Biochemist: A tryptophan sits on a strand in the site this nanobody faces on a DNA helicase from Pseudomonas sp. 8BK.

The target sequence is: MINMLDGVDEHEISGLGLVRVGDEVVHPKFGNGKVIKIQTPNEETTMINIEFSGYDSKWLIAEFANLTLQNSVQ

The starting nanobody is: QVQLQESGGGLVQAGGSLRLSCAASGNTSGISLMGWYRQAPGKERELVASISRRGRTNYADSVKGRFTISRDNAKNTVYLQMNSLKPEDTAVYYCAAMEYDPDYVPSSPEDLWKYWGQGTQVTVSS

Modelled complex:
Amino acid sequence: MINMLDGVDEHEISGLGLVRVGDEVVHPKFGNGKVIKIQTPNEETTMINIEFSGYDSKWLIAEFANLTLQNSVQ
Amino acid sequence: QVQLQESGGGLVQAGGSLRLSCAASGNTSGISLMGWYRQAPGKERELVASISRRGRTNYADSVKGRFTISRDNAKNTVYLQMNSLKPEDTAVYYCAAMEYDPDYVPSSPEDLWKYWGQGTQVTVSS
């Protein structure tokens, strides 16, 4: 691990809104996934780890990943 | 392809200052975030500062108030001004960049930083 930022439980992400660990999202290629970690190296750039059904978890730059927020955890 | 080249490291006494530079060359149009990492002997790399294309900055708590990241977009160069240096700042400093690529979805968070320089040594003597 070379990123010293601890994860956050939630973060406002441009183009997507408030996203929380545990939320369901949809990726245009990988389908439905669950947010398992959020890291914020910069206020304008969010690293997001998502577990997609049928794949190993993946890291994405949330602002550029074309995600759709499906279900928010309460 | 993007190439990153660091410069400006060296030996300095505690309390001194150094300015690191990271020159980016190649097709930089897709770079969304640049940052400085450091790795001290026997420790994991840590992100110490980042700067977005629009100039927004973030810093590790251990360097806030002492380090300043900045960029010159005309030169495609990012700087790290390091003031009030301490022996614990001794490390190899690496420049790194994230590229916008919606098809690049690595399994590890550090791999989102697609480009890395070779590093420059900073040594702070007591």

Structural biologist: That is target W59. Every structure and binding outcome here is predicted, and none is measured. Numbering is sequential along each chain, not by an antibody scheme. Each mutant is built on, and compared with, the incumbent, the best design so far.

Biochemist: What is expected of S50E, in CDR2?

Structural biologist: Binding is predicted to be severely impaired. Serine hydrogen-bonds to target N42 and the P41 backbone. Glutamate may be too bulky there, or its charge unwelcome, but the mutant has no reliable pose to inspect.

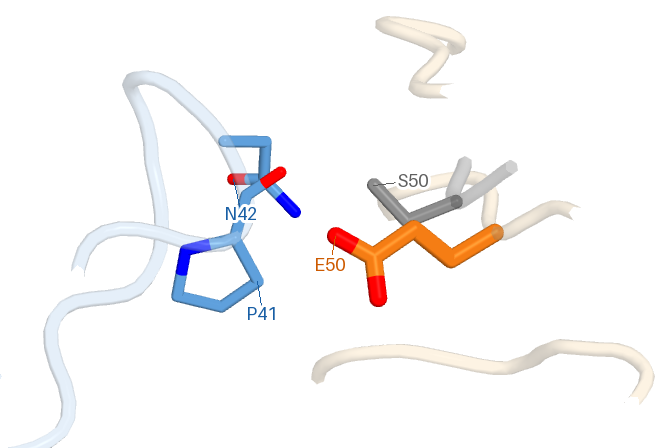
S50E beside target P41 and N42, with the old side chain gray, the new one orange and target residues blue. Each close-up shows one of several predicted models, with close polar atoms joined by dashes; the text counts only contacts that most of the models share.

Biochemist: Is L112N, in CDR3, a gain or a loss?

Structural biologist: A large predicted loss. Leucine rests against target M47, W59, L60 and I61, while asparagine reaches only M47. A polar amide presumably suits this hydrophobic patch poorly.

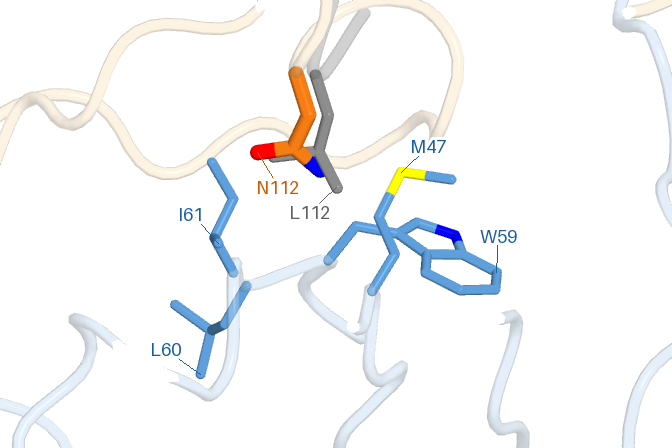
L112N with target M47, W59, L60 and I61.

Biochemist: How would I51Q fare?

Structural biologist: Likely on par with the incumbent. Either side chain at this CDR2 position only grazes target N42, so isoleucine stays.

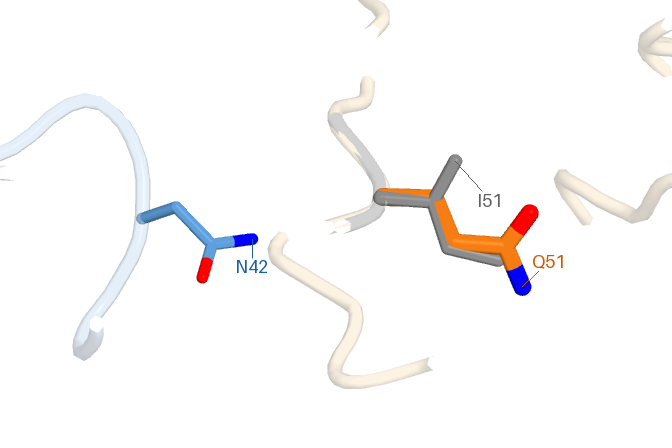
I51Q near target N42.

Biochemist: Does L33I/P106L gain or lose affinity?

Structural biologist: It is predicted to lose a great deal, and cannot be placed with confidence. In the incumbent, CDR1's L33 lies against target P41, N42 and T45, and CDR3's P106 makes a backbone hydrogen bond with target W59. Either replacement, or both, could be responsible.

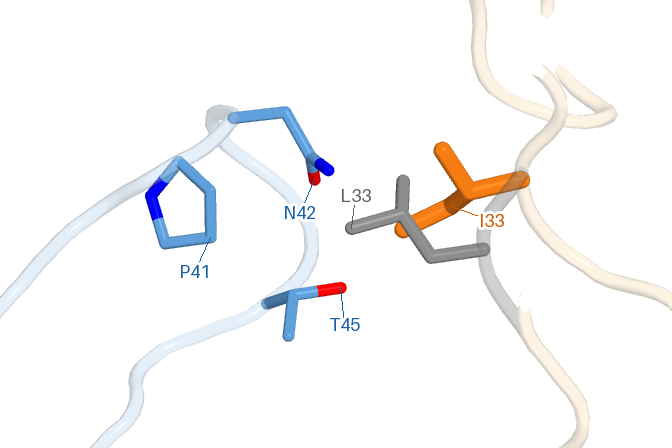
L33I with target P41, N42 and T45.

Biochemist: What is the outlook for S52T/R56N, in CDR2?

Structural biologist: Predicted binding is comparable. Threonine keeps serine's hydrogen bond to target E44 and adds packing on N42. Asparagine keeps the backbone bond to target N42 but gives up arginine's salt bridge with E43, which therefore looks dispensable here. Neither replacement is kept.

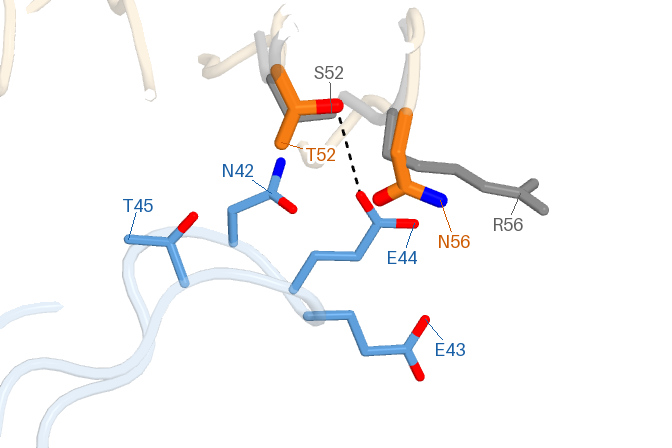
S52T/R56N with target N42, E43, E44 and T45.

Biochemist: Is N58D, also in CDR2, a gain or a loss?

Structural biologist: A large predicted gain, and it becomes the incumbent. Asparagine hydrogen-bonds to the target's P41 backbone. Aspartate instead bonds to the backbones of target M1 and E43 and packs against M1 and N42. The target's N-terminus is engaged more widely too: binder L47 meets I2 and M4, and binder Y59 pairs backbones with I2.

A carboxylate is a good acceptor for backbone amides. That and the added surface may outweigh the like charge of target E43 nearby and the loss of its salt bridge with binder R56.

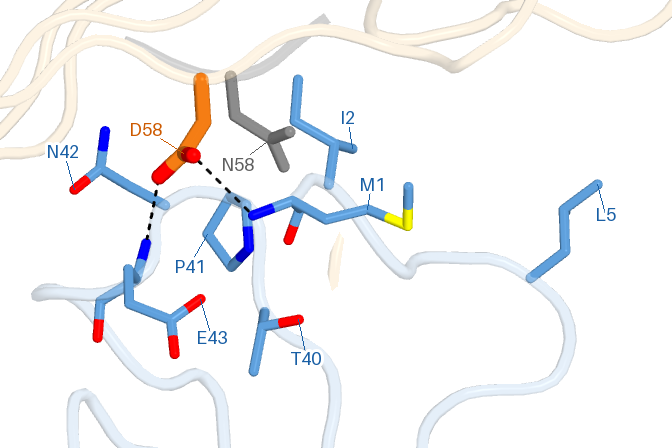
N58D with target M1, I2, P41, N42 and E43.

Biochemist: Were the binder to carry M98I, in CDR3, how would it do?

Structural biologist: Likely about the same. Methionine touches target M47 and I61, isoleucine only I61, so that M47 contact seems to matter little. The incumbent stands.

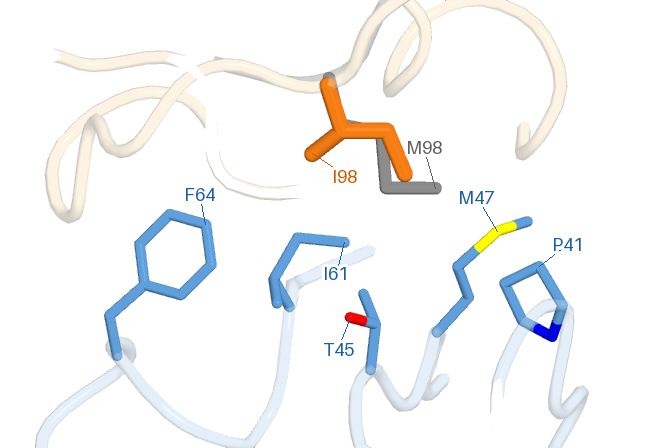
M98I with target M47, I61 and F64.

Biochemist: What does Y104L do to affinity?

Structural biologist: It is predicted to raise it, and is carried forward. Both side chains at this CDR3 position merely brush target W59. Binder P109 picks up target Q39, but the contacts offer no clear explanation.

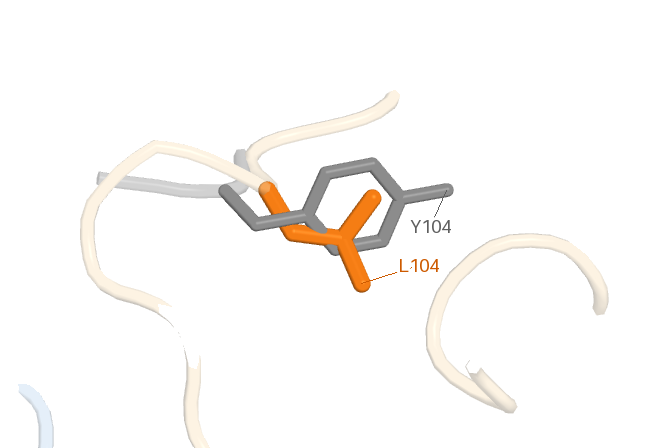
Y104L, with no target residue close enough to be drawn.

Biochemist: What should we expect from L112W?

Structural biologist: Greatly impaired binding, by prediction. Tryptophan keeps leucine's partners and adds a hydrogen bond to the target's W59 backbone. However, binder M98, V105 and P106 lose their packing on target M47, L60 and W59, respectively. The large ring probably crowds its neighbors off the surface.

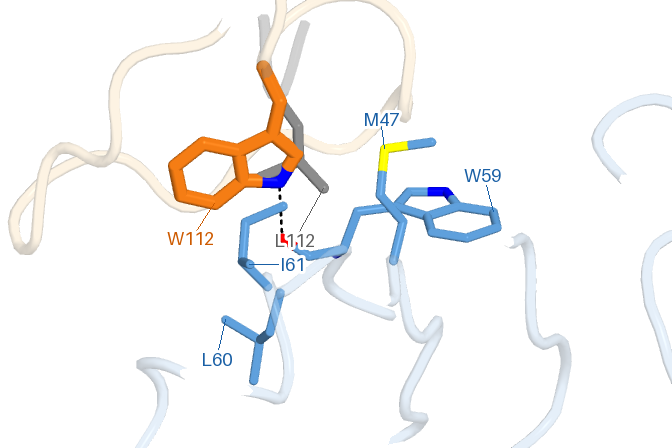
L112W with target M47, W59, L60 and I61.

Biochemist: Would you call L33S a gain or a loss?

Structural biologist: A heavy loss, as modelled. Serine hydrogen-bonds to target N42 and T45, but leucine's packing on those residues and P41 disappears. Binder R56 and D58 also lose hydrogen bonds to that loop. Polar contacts seem a poor exchange for leucine's nonpolar bulk.

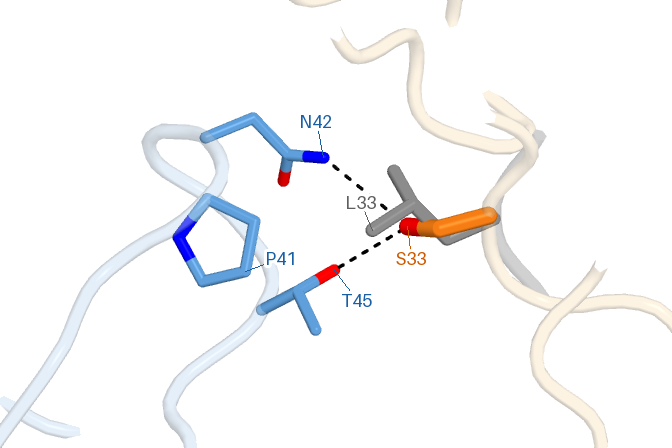
L33S with target P41, N42 and T45.

Biochemist: How would V105T, in CDR3, compare?

Structural biologist: Likely level with the incumbent, so valine stays. Threonine has nearly the same branched shape, which probably explains why both fit against target F30, K58 and L60.

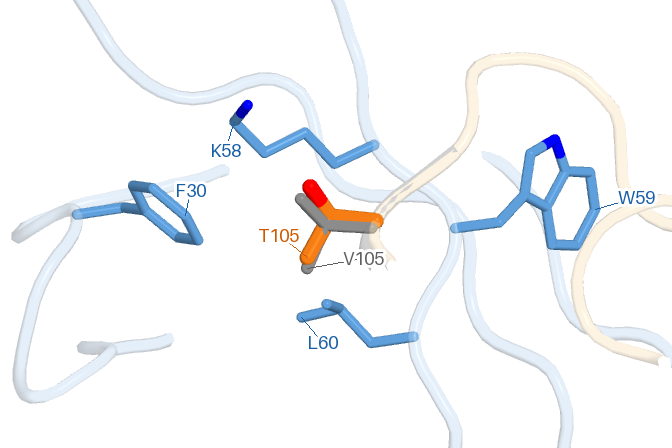
V105T with target F30, K58, W59 and L60.

Biochemist: Does Y59H, in CDR2, change affinity?

Structural biologist: Predicted affinity is conserved. The backbone bond to target I2 fades to a glancing contact, while binder D58 gains packing on I2, perhaps compensating. Tyrosine is retained.

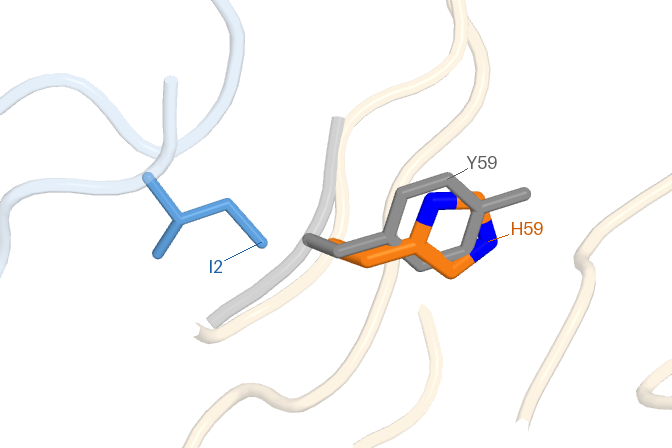
Y59H near target I2.

Biochemist: What is the expected result of M98I/P106G?

Structural biologist: Improved binding is predicted, and the pair joins the incumbent. Binder residue 98 shifts from target M47 and I61 to F64, while binder W113 moves from target P41 to M47. Glycine gives up proline's packing on target W59 but keeps the backbone bond, and its flexibility may let CDR3 resettle. M98I alone is neutral on an earlier background, but P106G is never tried alone, so the credit belongs to the pair.

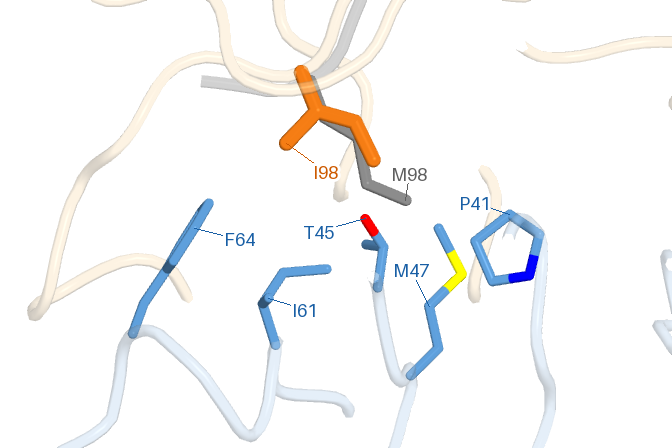
M98I with target P41, T45, M47, I61 and F64.

Biochemist: And L33N, gain or loss?

Structural biologist: A predicted loss. Like serine, asparagine hydrogen-bonds to target N42 and T45, and binder R56 and D58 again lose bonds to that loop. It preserves leucine's packing only on target T45, which again suggests that this position needs nonpolar coverage.

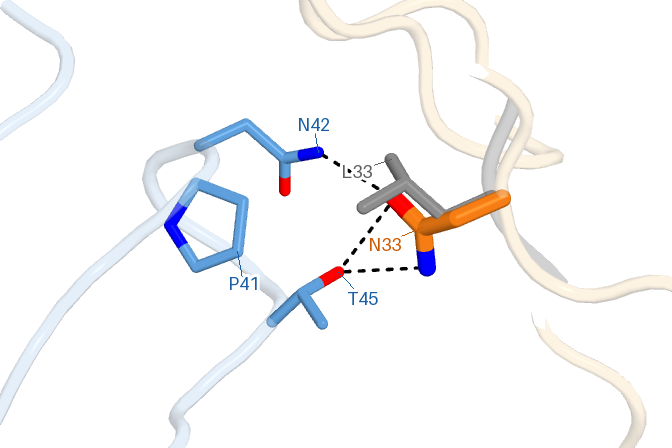
L33N with target P41, N42 and T45.

Biochemist: How would the binder fare with S50A?

Structural biologist: Likely on par, so serine stays. Alanine forfeits the hydrogen bonds to target P41 and N42 and hardly reaches the target. Those bonds apparently contribute little.

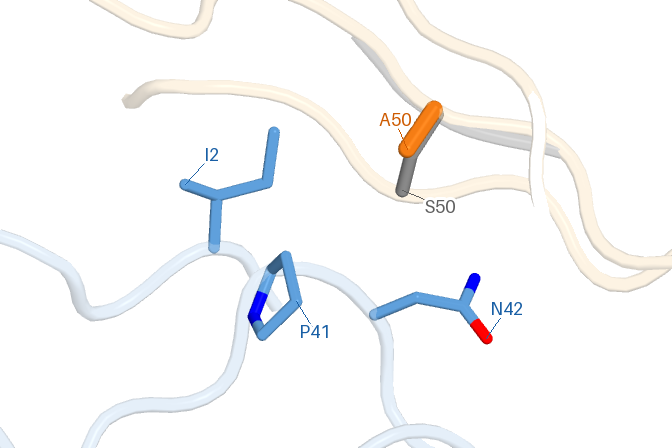
S50A with target I2, P41 and N42.

Biochemist: Does D58Y/E99W gain or lose affinity?

Structural biologist: It is expected to lose affinity. Tyrosine leans on target P41 in place of aspartate's bonds to the M1 and E43 backbones, and binder L47 and Y59 let go of target I2. CDR3 residue 99 only skims target F64 either way. The contacts cast suspicion on D58Y, though no mutant isolates it.

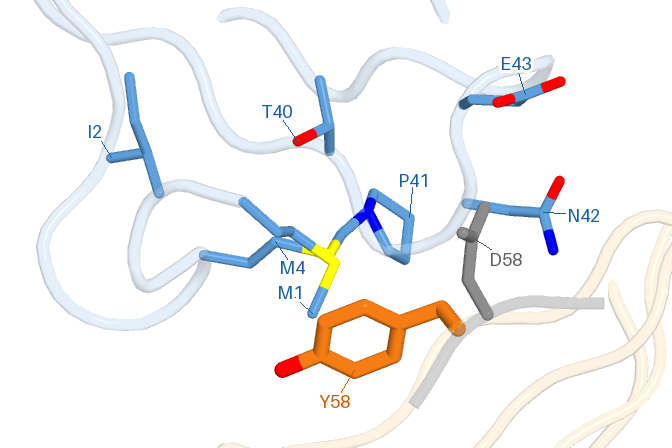
D58Y with target M1, I2, P41, N42 and E43.

Biochemist: What is the forecast for S50M?

Structural biologist: Predicted binding is impaired. Methionine trades serine's hydrogen bonds for packing on target I2, P41 and N42, while binder R56 and D58 lose bonds to target N42 and E43. With alanine tolerated and glutamate disfavored, limited room is the likeliest explanation.

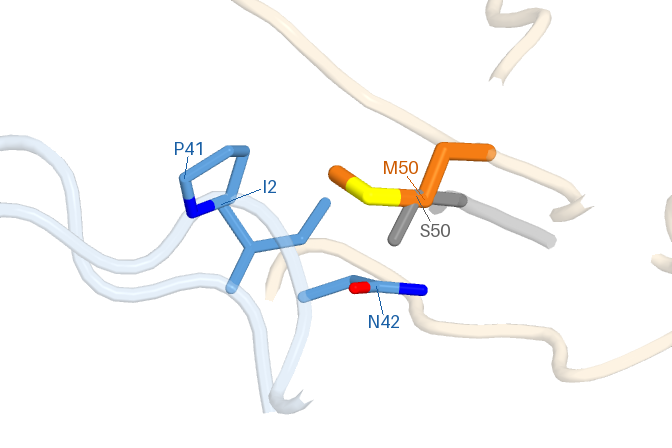
S50M with target I2, P41 and N42.

Biochemist: Which design ranks best overall?

Structural biologist: N58D/M98I/Y104L/P106G, which is predicted to bind far better than the start and has a confidently modelled interface.

Its sequence is: QVQLQESGGGLVQAGGSLRLSCAASGNTSGISLMGWYRQAPGKERELVASISRRGRTDYADSVKGRFTISRDNAKNTVYLQMNSLKPEDTAVYYCAAIEYDPDLVGSSPEDLWKYWGQGTQVTVSS

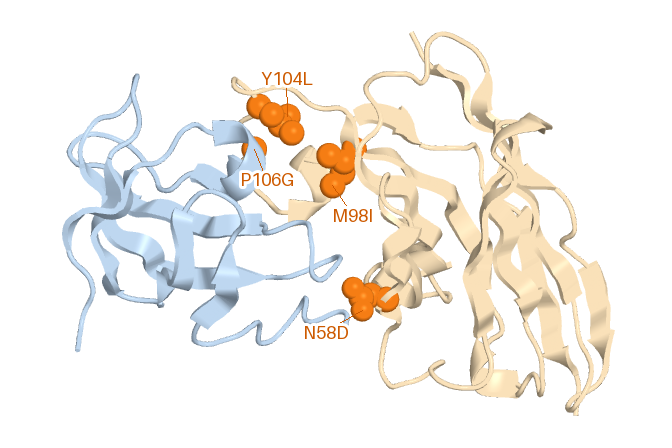
The final complex, with the target pale blue, the binder pale orange and side chains that differ from the start as orange spheres.

Biochemist: So what does this target want from a binder?

Structural biologist: The predictions favor leucine at binder position 112, against the target's hydrophobic patch around W59, and at 33, against the target's P41 to T45 loop. They favor aspartate at binder 58, bonding to that loop and the target's N-terminus, and a small serine or alanine at 50. In CDR3 they prefer leucine at 104 and isoleucine at 98 together with glycine at 106, while 105 accepts valine or threonine.

They argue against long side chains at binder 50, small polar ones at 33, and both asparagine and tryptophan at 112. At these positions, a new hydrogen bond or extra contact does not appear to repay a poorer fit.